# Side-chain substitutions in an antibody against Rof

An antibody that meets both exposed hydrocarbon and charged groups must cover the first without stripping water from the second and leaving them unpaired. The transcriptional antiterminator Rof from Oceanospirillales posed this problem with a helical surface where hydrophobic and acidic side chains lay close together. All structures and binding effects described here were computed, and none has been tested by experiment.

Target sequence: MPDADPFILDCDLHDYLEIACLFHYRVRLILTDQAPVEGVARTTLTESGSREWLRLDIGSEHRDIELHRLKQLEVLTPNARFREVRFR

Starting antibody variable domains: VH: QVQLQQSGAELAKPGASVNLSCKASGYISSDDHIHWVKQRPGQGLEWIGYILLGDDGTSYNQQFKDKATLTADKSSSTAYMQLSRLTYEDSSVYYCARAGFDDRHMTLRIDVWGTGTTVTVSS VL: DVLMTQIPLSLPVSLGDQASISCRSSQNPNSKFFKIKVEWYLQKPGQSPKLLIYKNSIRASGVPDRFSGSGSGTDFTLKISRVEAEDLGVYYCFQNNLHTLTFGSGTKLEIK

This is the structural model for those sequences.
Amino acid sequence: MPDADPFILDCDLHDYLEIACLFHYRVRLILTDQAPVEGVARTTLTESGSREWLRLDIGSEHRDIELHRLKQLEVLTPNARFREVRFR
Amino acid sequence: QVQLQQSGAELAKPGASVNLSCKASGYISSDDHIHWVKQRPGQGLEWIGYILLGDDGTSYNQQFKDKATLTADKSSSTAYMQLSRLTYEDSSVYYCARAGFDDRHMTLRIDVWGTGTTVTVSS
Amino acid sequence: DVLMTQIPLSLPVSLGDQASISCRSSQNPNSKFFKIKVEWYLQKPGQSPKLLIYKNSIRASGVPDRFSGSGSGTDFTLKISRVEAEDLGVYYCFQNNLHTLTFGSGTKLEIK
Repeated sequence: MPDADPFILDCDLHDYLEIACLFHYRVRLILTDQAPVEGVARTTLTESGSREWLRLDIGSEHRDIELHRLKQLEVLTPNARFREVRFR
Repeated sequence: QVQLQQSGAELAKPGASVNLSCKASGYISSDDHIHWVKQRPGQGLEWIGYILLGDDGTSYNQQFKDKATLTADKSSSTAYMQLSRLTYEDSSVYYCARAGFDDRHMTLRIDVWGTGTTVTVSS
Repeated sequence: DVLMTQIPLSLPVSLGDQASISCRSSQNPNSKFFKIKVEWYLQKPGQSPKLLIYKNSIRASGVPDRFSGSGSGTDFTLKISRVEAEDLGVYYCFQNNLHTLTFGSGTKLEIK
């Protein structure tokens, strides 16, 4: 069984990304073929050709992570509204 | 039940600034957003911006970016909006409104409104 | 800039009629994940707005079931199945997304 949070309801995965950005959550992203990345969720971006990204702030810089690479998002901010989301 | 108490009517001259306050009472989460909305007499609603009560996070409508400055005092659950360089076009009712979290649907929505503060800019 | 086009601007009705109000976002959906979310408000004369519907179709607490919201993509509708006198006023739609927060122009629901 996956690591289910009993409070994750039947919501679109985009809802969780939007909330992480709106609440400025610090997150750890588990990626398909890269080391995990940590940062503060800032915004989402869409490029032509329907490529979609999550922008993380990492210190004074940012890094854009393509959404198709996401396996899991873990929330590191304490007392958050959710703890983790599995994408794949 | 959350209630939003807004400061009293303001009369100001062109070129001046005013500060509006919005004090929340009842249960307020640090994740709540306080939105500000403008309504000119007989006109529709215009979104100005929001502030996240738990930190300094703000978002502004581009039209208001040089007009409005949003701040908050977390210890008193009070949000503030400063309107600067007032013109006659700034004469309006200004609402504050709370966006609260619905964990069942993983969304914020504006569900509580203040009664508004009337700002009148007059020479 | 994204616009919410709300029609009609004025909607005269008789009590007991069904009423239907439409909003269209000028935002082209940019992703399969990104979904436009709309809220609906009623502002009665001399009052603050009051939330009716959020996330396109969820009725706010205390809102009668004669109010319903629907729509997806860029097109959204508020319906009132049987208009009552207390329903008169100005209705606003509001797009409420991470990048986009904007009101429609309003629809005045009034007696014929």

Residues are numbered sequentially along each chain. Each variant was made from, and compared with, the parent sequence, meaning the best design up to that point.

## Heavy-chain Tyr50Asn

Tyr50Asn left predicted binding essentially unchanged, and the parent sequence was kept. The tyrosine, in CDR-H2, had only grazed target Leu22, and asparagine made no persistent contact. The ring apparently contributed little.

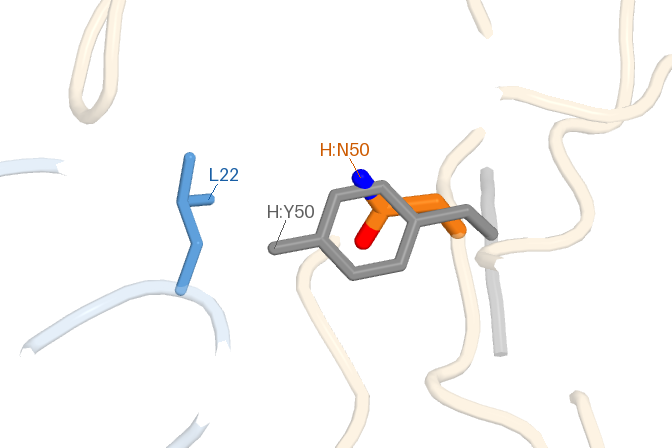
Heavy-chain Tyr50Asn beside target Leu22, with the old side chain gray, the new one orange and target residues blue. In every panel, a dashed line is a polar contact in that particular model; the text goes by what most predictions agree on, which may be fewer bonds.

## Light-chain Lys37Ile

The modelled interaction became weaker with Lys37Ile, which was discarded. This CDR-L1 lysine had formed a salt bridge with target Glu18, whereas isoleucine merely brushed His14 and Glu18. The likely cost was leaving a carboxylate without its positive partner.

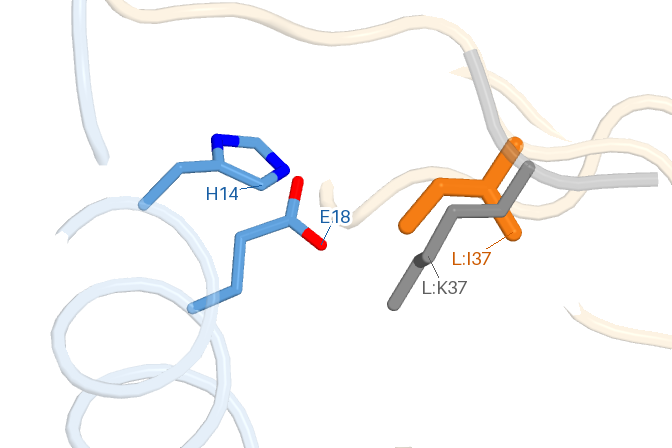
Light-chain Lys37Ile with target His14 and Glu18.

## Heavy-chain Phe101Trp and light-chain Asn30Thr/Phe34Thr

This variant came out far behind in the prediction and was dropped. In CDR-H3, tryptophan covered target Ile19, Phe23 and Arg81, as phenylalanine had. In CDR-L1, position 30 remained peripheral, while Thr34 exchanged aromatic packing on target His14 for a hydrogen bond to Glu52. Heavy-chain Met106 also lost contact with target Asp15. No single substitution could be blamed.

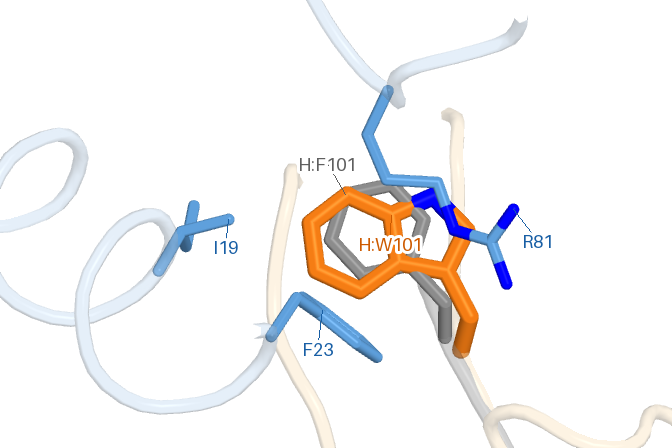
Heavy-chain Phe101Trp with target Ile19, Phe23 and Arg81.

## Heavy-chain Gly57Asp/Phe101Gly/Arg104Trp

Predicted binding was sharply reduced by Gly57Asp/Phe101Gly/Arg104Trp, so the parent sequence stood. The variant could not be placed reliably on the target, leaving its contacts unknown. Gly57 and Arg104 had been marginal, near target His24 and Leu9 respectively. Removing the ring that covered Ile19, Phe23 and Arg81 was a plausible cause, though it was not tested alone.

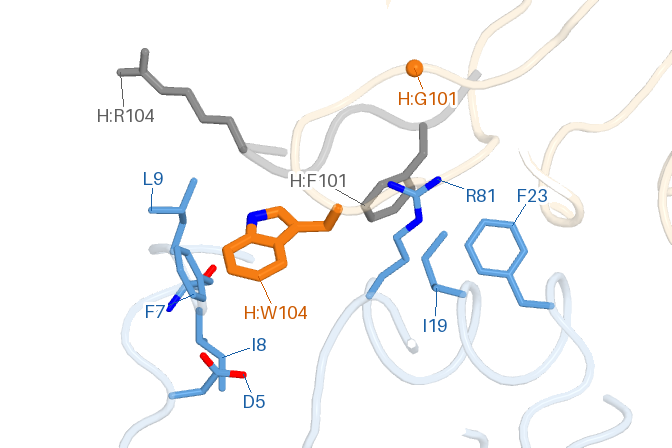
Heavy-chain Arg104Trp and Phe101Gly, overlaid on the parent pose, with target residues including Leu9, Ile19, Phe23 and Arg81.

## Heavy-chain Leu108Tyr

Leu108Tyr was inferior by the score and was not retained. Both side chains at this CDR-H3 position lay against target Leu22 and Phe23. With tyrosine, heavy-chain Asp103 gained a salt bridge to target Arg81, but heavy-chain His33 and Met106 lost their packing on target Leu22 and Asp15, respectively. The bulkier ring may have displaced its neighbors.

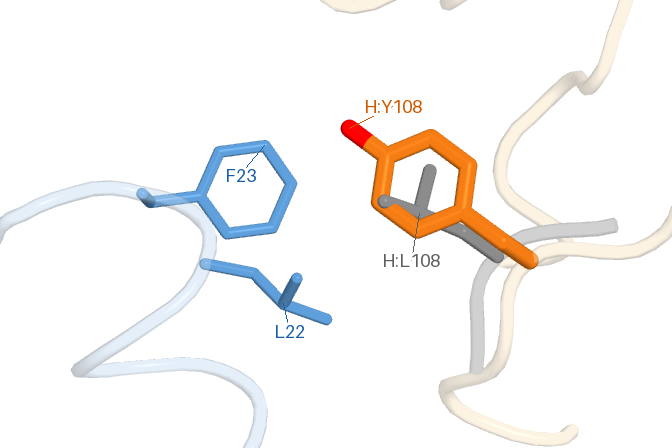
Heavy-chain Leu108Tyr with target Leu22 and Phe23.

## Light-chain Ser31Pro

Ser31Pro weakened the modelled interaction and was set aside. The CDR-L1 serine had packed against and hydrogen-bonded to target Glu52; proline made no lasting contact. Other contacts shifted too, including loss of the backbone hydrogen bond from light-chain Leu98 to target Glu18. Proline restricts the backbone, so an altered loop shape may have mattered more than the missing hydroxyl.

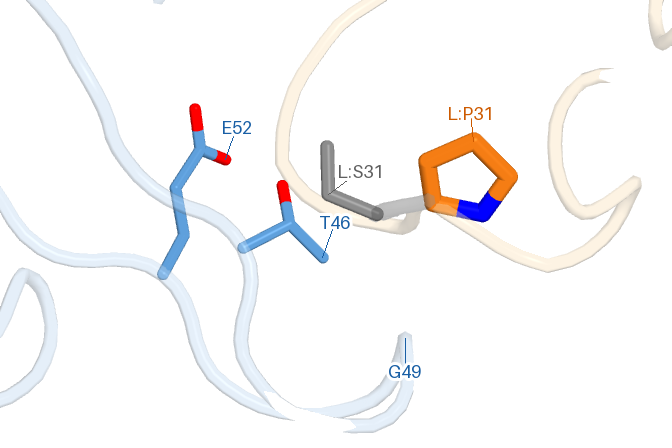
Light-chain Ser31Pro with target Thr46, Gly49 and Glu52.

## Heavy-chain Asp31Ile/Asp55Leu/Arg104Ile

With Asp31Ile/Asp55Leu/Arg104Ile the prediction fell far below that of the parent sequence, which was kept. Ile31 in CDR-H1 touched target Phe23 and Arg81 but could not reproduce the aspartate's salt bridge to Arg81. Leu55 in CDR-H2 gave up a hydrogen bond to target His24, and position 104 stayed marginal. Together, the substitutions seem to have sacrificed polar pairing for little new packing.

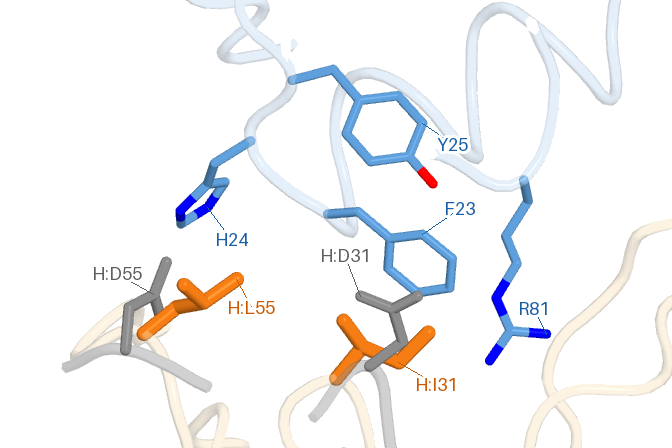
Heavy-chain Asp31Ile and Asp55Leu with target Phe23, His24, Tyr25 and Arg81.

## Heavy-chain Phe101Trp/Leu108Ile and light-chain Leu98Ile

This combination finished about level in the prediction and was not adopted. Trp101 again covered target Ile19, Phe23 and Arg81, while Ile108 held Leu22 but lost Phe23. In CDR-L3, Ile98 preserved the backbone hydrogen bond to target Glu18 and most of the packing, touching Thr44 instead of Thr43. Tryptophan could evidently be accommodated at 101, so it was unlikely to explain the earlier large loss by itself.

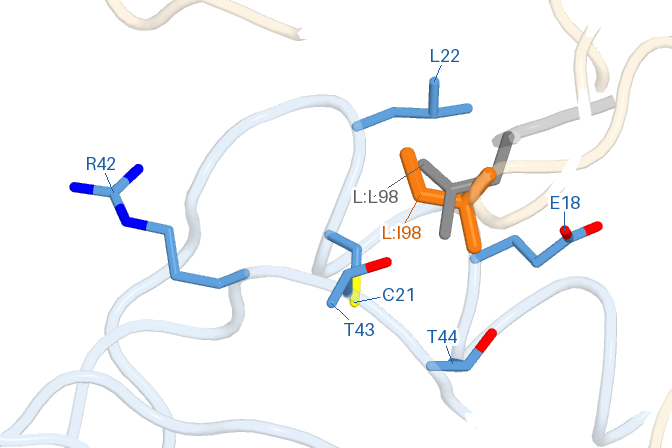
Light-chain Leu98Ile with target residues including Glu18, Cys21, Leu22, Thr43 and Thr44.

## Heavy-chain Asp103Pro

Predicted binding improved with Asp103Pro, and this variant became the parent sequence. Neither residue did more than graze target Leu9. Elsewhere, a light-chain backbone hydrogen bond formed between Phe34 and target Glu52, while that between Leu98 and target Glu18 disappeared. These contacts did not explain the gain. Proline may have stiffened CDR-H3, or removing a negative charge may have suited the acidic target.

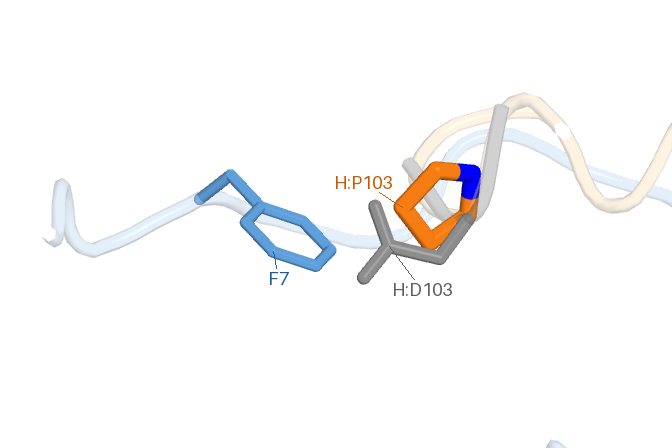
Heavy-chain Asp103Pro with target Phe7.

## Light-chain Phe33Ser/Lys35Asn/Lys55Arg

Phe33Ser/Lys35Asn/Lys55Arg came out behind the new parent sequence in the prediction and was rejected. In CDR-L1, Phe33 had packed against target His14, Glu52 and Leu67, whereas serine offered only a hydrogen bond to Glu52. Asn35 replaced a salt bridge to target Asp12 with a neutral hydrogen bond. Arg55 in CDR-L2 maintained the pairing with target Asp15. Lost hydrophobic bulk or lost charge could have contributed.

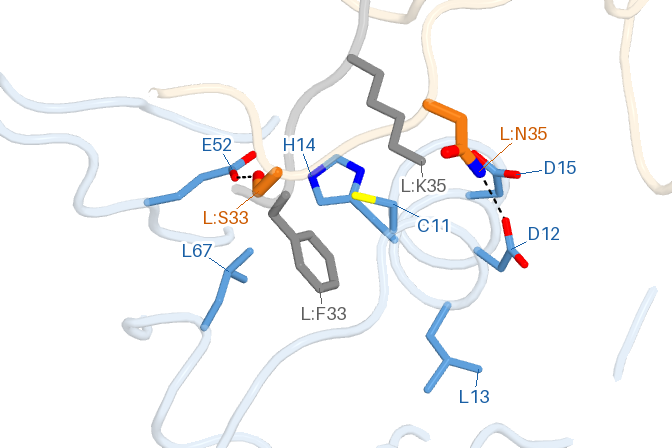
Light-chain Phe33Ser and Lys35Asn with target residues including Asp12, His14, Glu52 and Leu67.

## Light-chain Ser31Thr/Phe34Val/Asn97Thr

The score was little changed by Ser31Thr/Phe34Val/Asn97Thr, and the parent sequence remained. Positions 31 and 34 both lost hydrogen bonds to target Glu52, and position 97 in CDR-L3 still only skimmed Glu18. Light-chain Leu98 regained its backbone bond to Glu18. The serine's hydrogen bond thus looked dispensable here, consistent with a backbone explanation for Ser31Pro.

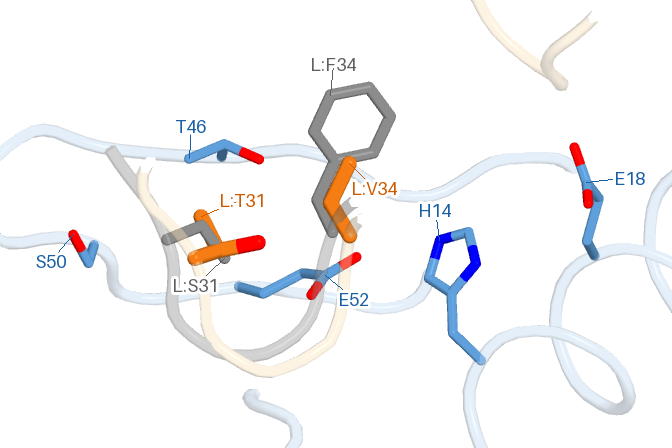
Light-chain Phe34Val and Ser31Thr with target His14, Glu18, Thr46, Ser50 and Glu52.

## Heavy-chain Leu108Val

Leu108Val made no clear difference to predicted binding and was not carried forward. The shorter valine kept target Phe23 but released Leu22, which heavy-chain Tyr50 now contacted amid other rearrangements. The position appeared to tolerate smaller aliphatic groups more readily than tyrosine.

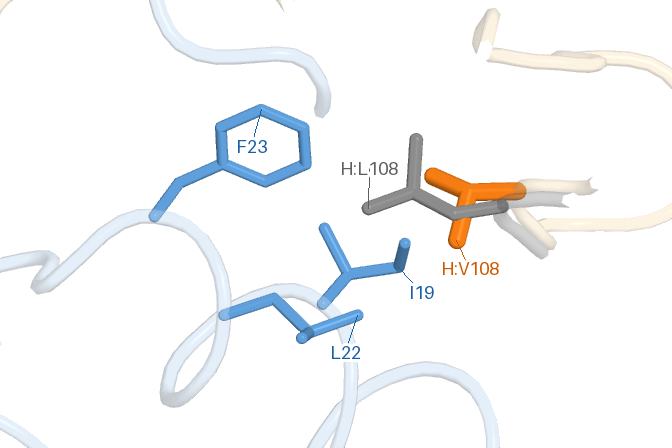
Heavy-chain Leu108Val with target Ile19, Leu22 and Phe23.

## Heavy-chain Leu52Phe/Phe101Leu and light-chain His99Asn

This variant was superior by the score and became the parent sequence. Phe52 in CDR-H2 packed on target Phe23, giving up His24, and Leu101 retained Ile19, Phe23 and Arg81. In CDR-L3, His99 had by now drifted to slight contact with target Thr43 and Thr44; asparagine restored hydrogen bonds to Thr43 and the Thr44 backbone. Heavy-chain His33 also gained packing on target Phe23. Either the amide's polar fit or the repacking around Phe23 might have helped, but the substitutions were not separated.

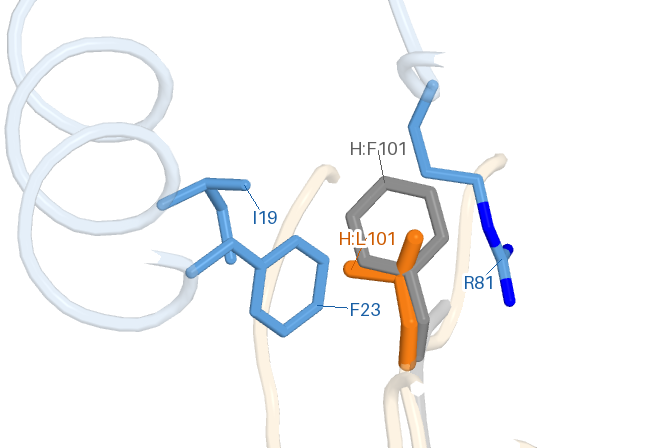
Heavy-chain Phe101Leu with target Ile19, Phe23 and Arg81.

## Heavy-chain His33Phe

The modelled interaction was about as strong with His33Phe, which was not taken up. In CDR-H1, phenylalanine preserved packing on target Leu22 and Phe23 but could not make histidine's hydrogen bond to the Leu22 backbone. Added hydrophobic contact, including heavy-chain Leu108 against target Ile19, may have compensated.

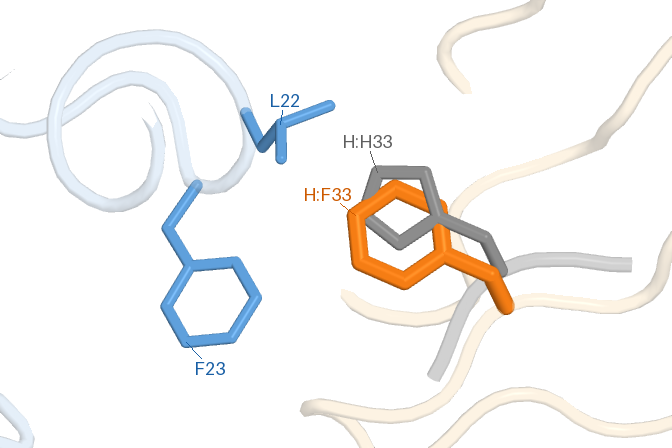
Heavy-chain His33Phe with target Leu22 and Phe23.

## Heavy-chain Tyr50Leu and light-chain Ser31Arg/Phe33Ile

These substitutions roughly tied with the parent sequence in the prediction and were not kept. Leu50 lost contact with target Leu22. Arg31 exchanged packing on target Ser50 and Glu52 for a hydrogen bond to Thr46. Ile33 kept its backbone bond to target Glu52 while its packing moved from Leu9 and Glu52 to Leu13, His14 and Leu67, suggesting that an aliphatic group could replace the ring.

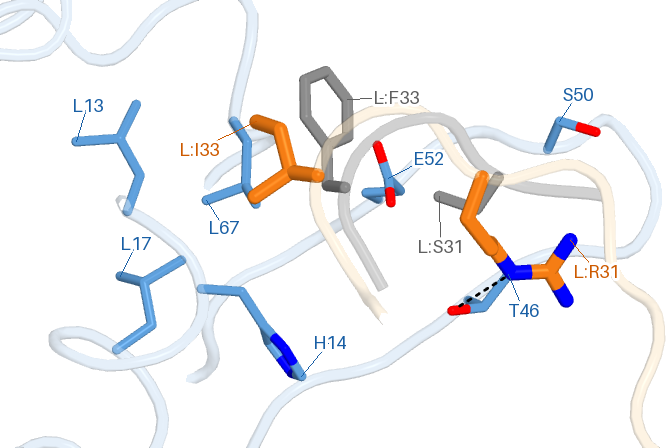
Light-chain Phe33Ile and Ser31Arg with target residues including Leu13, His14, Thr46, Glu52 and Leu67.

## Light-chain Lys35Gly

Predicted binding held steady with Lys35Gly, so the parent sequence stayed. In this parent the lysine rested on target Cys11 without its earlier salt bridge to Asp12. Glycine lost that contact, while light-chain Phe34 traded its backbone bond to target Glu52 for packing on Leu17, Glu18 and Thr44. The loop seemed able to adapt.

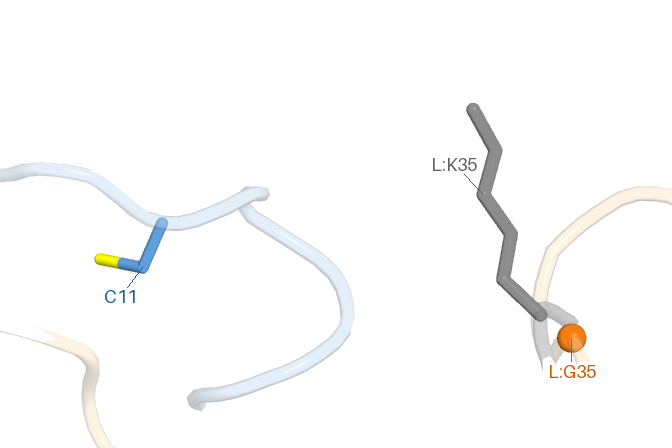
Light-chain Lys35Gly with target Cys11.

## Light-chain Lys35Arg

Lys35Arg came out neither ahead nor behind in the prediction and was not adopted. Arginine lay against target Cys11 much as lysine had, and light-chain Phe33 added contacts with target Asp10 and Leu13. Together with the glycine result, this suggested that side chain 35 mattered little in this parent.

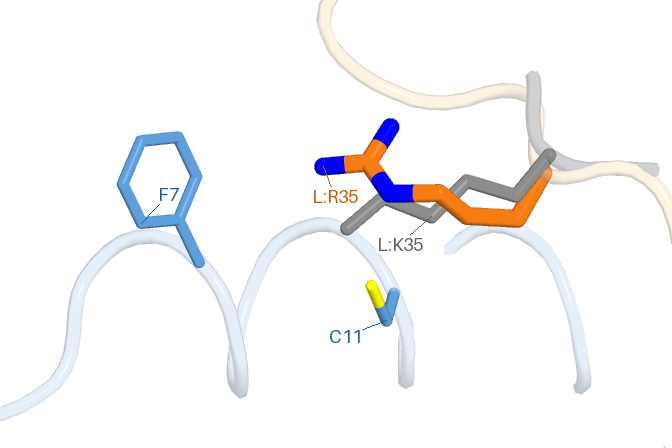
Light-chain Lys35Arg with target Phe7 and Cys11.

## Heavy-chain Leu52Phe/Phe101Leu/Asp103Pro and light-chain His99Asn

The best design carried these four substitutions. It came out far ahead of the starting antibody in the prediction, with a confidently modelled interface.

Final sequence: VH: QVQLQQSGAELAKPGASVNLSCKASGYISSDDHIHWVKQRPGQGLEWIGYIFLGDDGTSYNQQFKDKATLTADKSSSTAYMQLSRLTYEDSSVYYCARAGLDPRHMTLRIDVWGTGTTVTVSS VL: DVLMTQIPLSLPVSLGDQASISCRSSQNPNSKFFKIKVEWYLQKPGQSPKLLIYKNSIRASGVPDRFSGSGSGTDFTLKISRVEAEDLGVYYCFQNNLNTLTFGSGTKLEIK

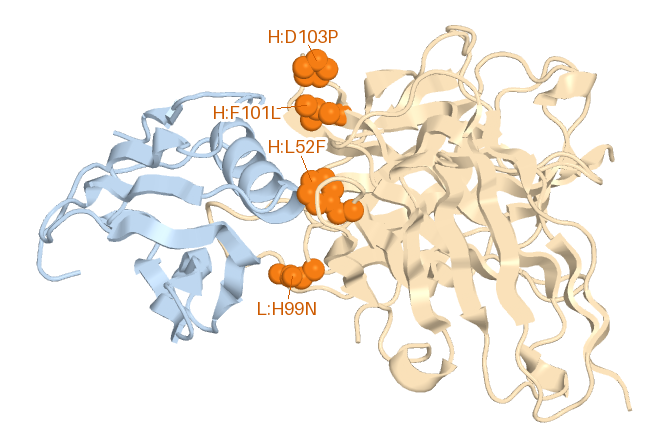
The final complex, with the target pale blue, the antibody pale orange and side chains that differ from the start shown as orange spheres.

## What the predictions favored at this site

The predictions favored hydrophobic cover over target Ile19, Leu22 and Phe23. This came from heavy-chain Phe52, Leu101 and a modest aliphatic residue at 108, with histidine or phenylalanine at 33 and Met106 against the helix. Light-chain Leu98 extended the packing toward target Cys21 and Thr43.

Around this patch, the preferred design paired polar groups: light-chain Lys37 with target Glu18, light-chain Lys55 with Asp15, heavy-chain Asp31 with Arg81, heavy-chain Asp55 with His24, and light-chain Asn99 with Thr43 and Thr44. Of these, only Lys37 was tested alone. Proline was favored over aspartate at heavy-chain 103, while heavy-chain 50 and light-chain 35 were permissive.

The predictions argued against replacing paired charges with hydrocarbon, and against tyrosine at heavy-chain 108 or proline at light-chain 31. Less certainly, because the evidence came from combined substitutions, they discouraged removing hydrophobic bulk from heavy-chain 101 or light-chain 33.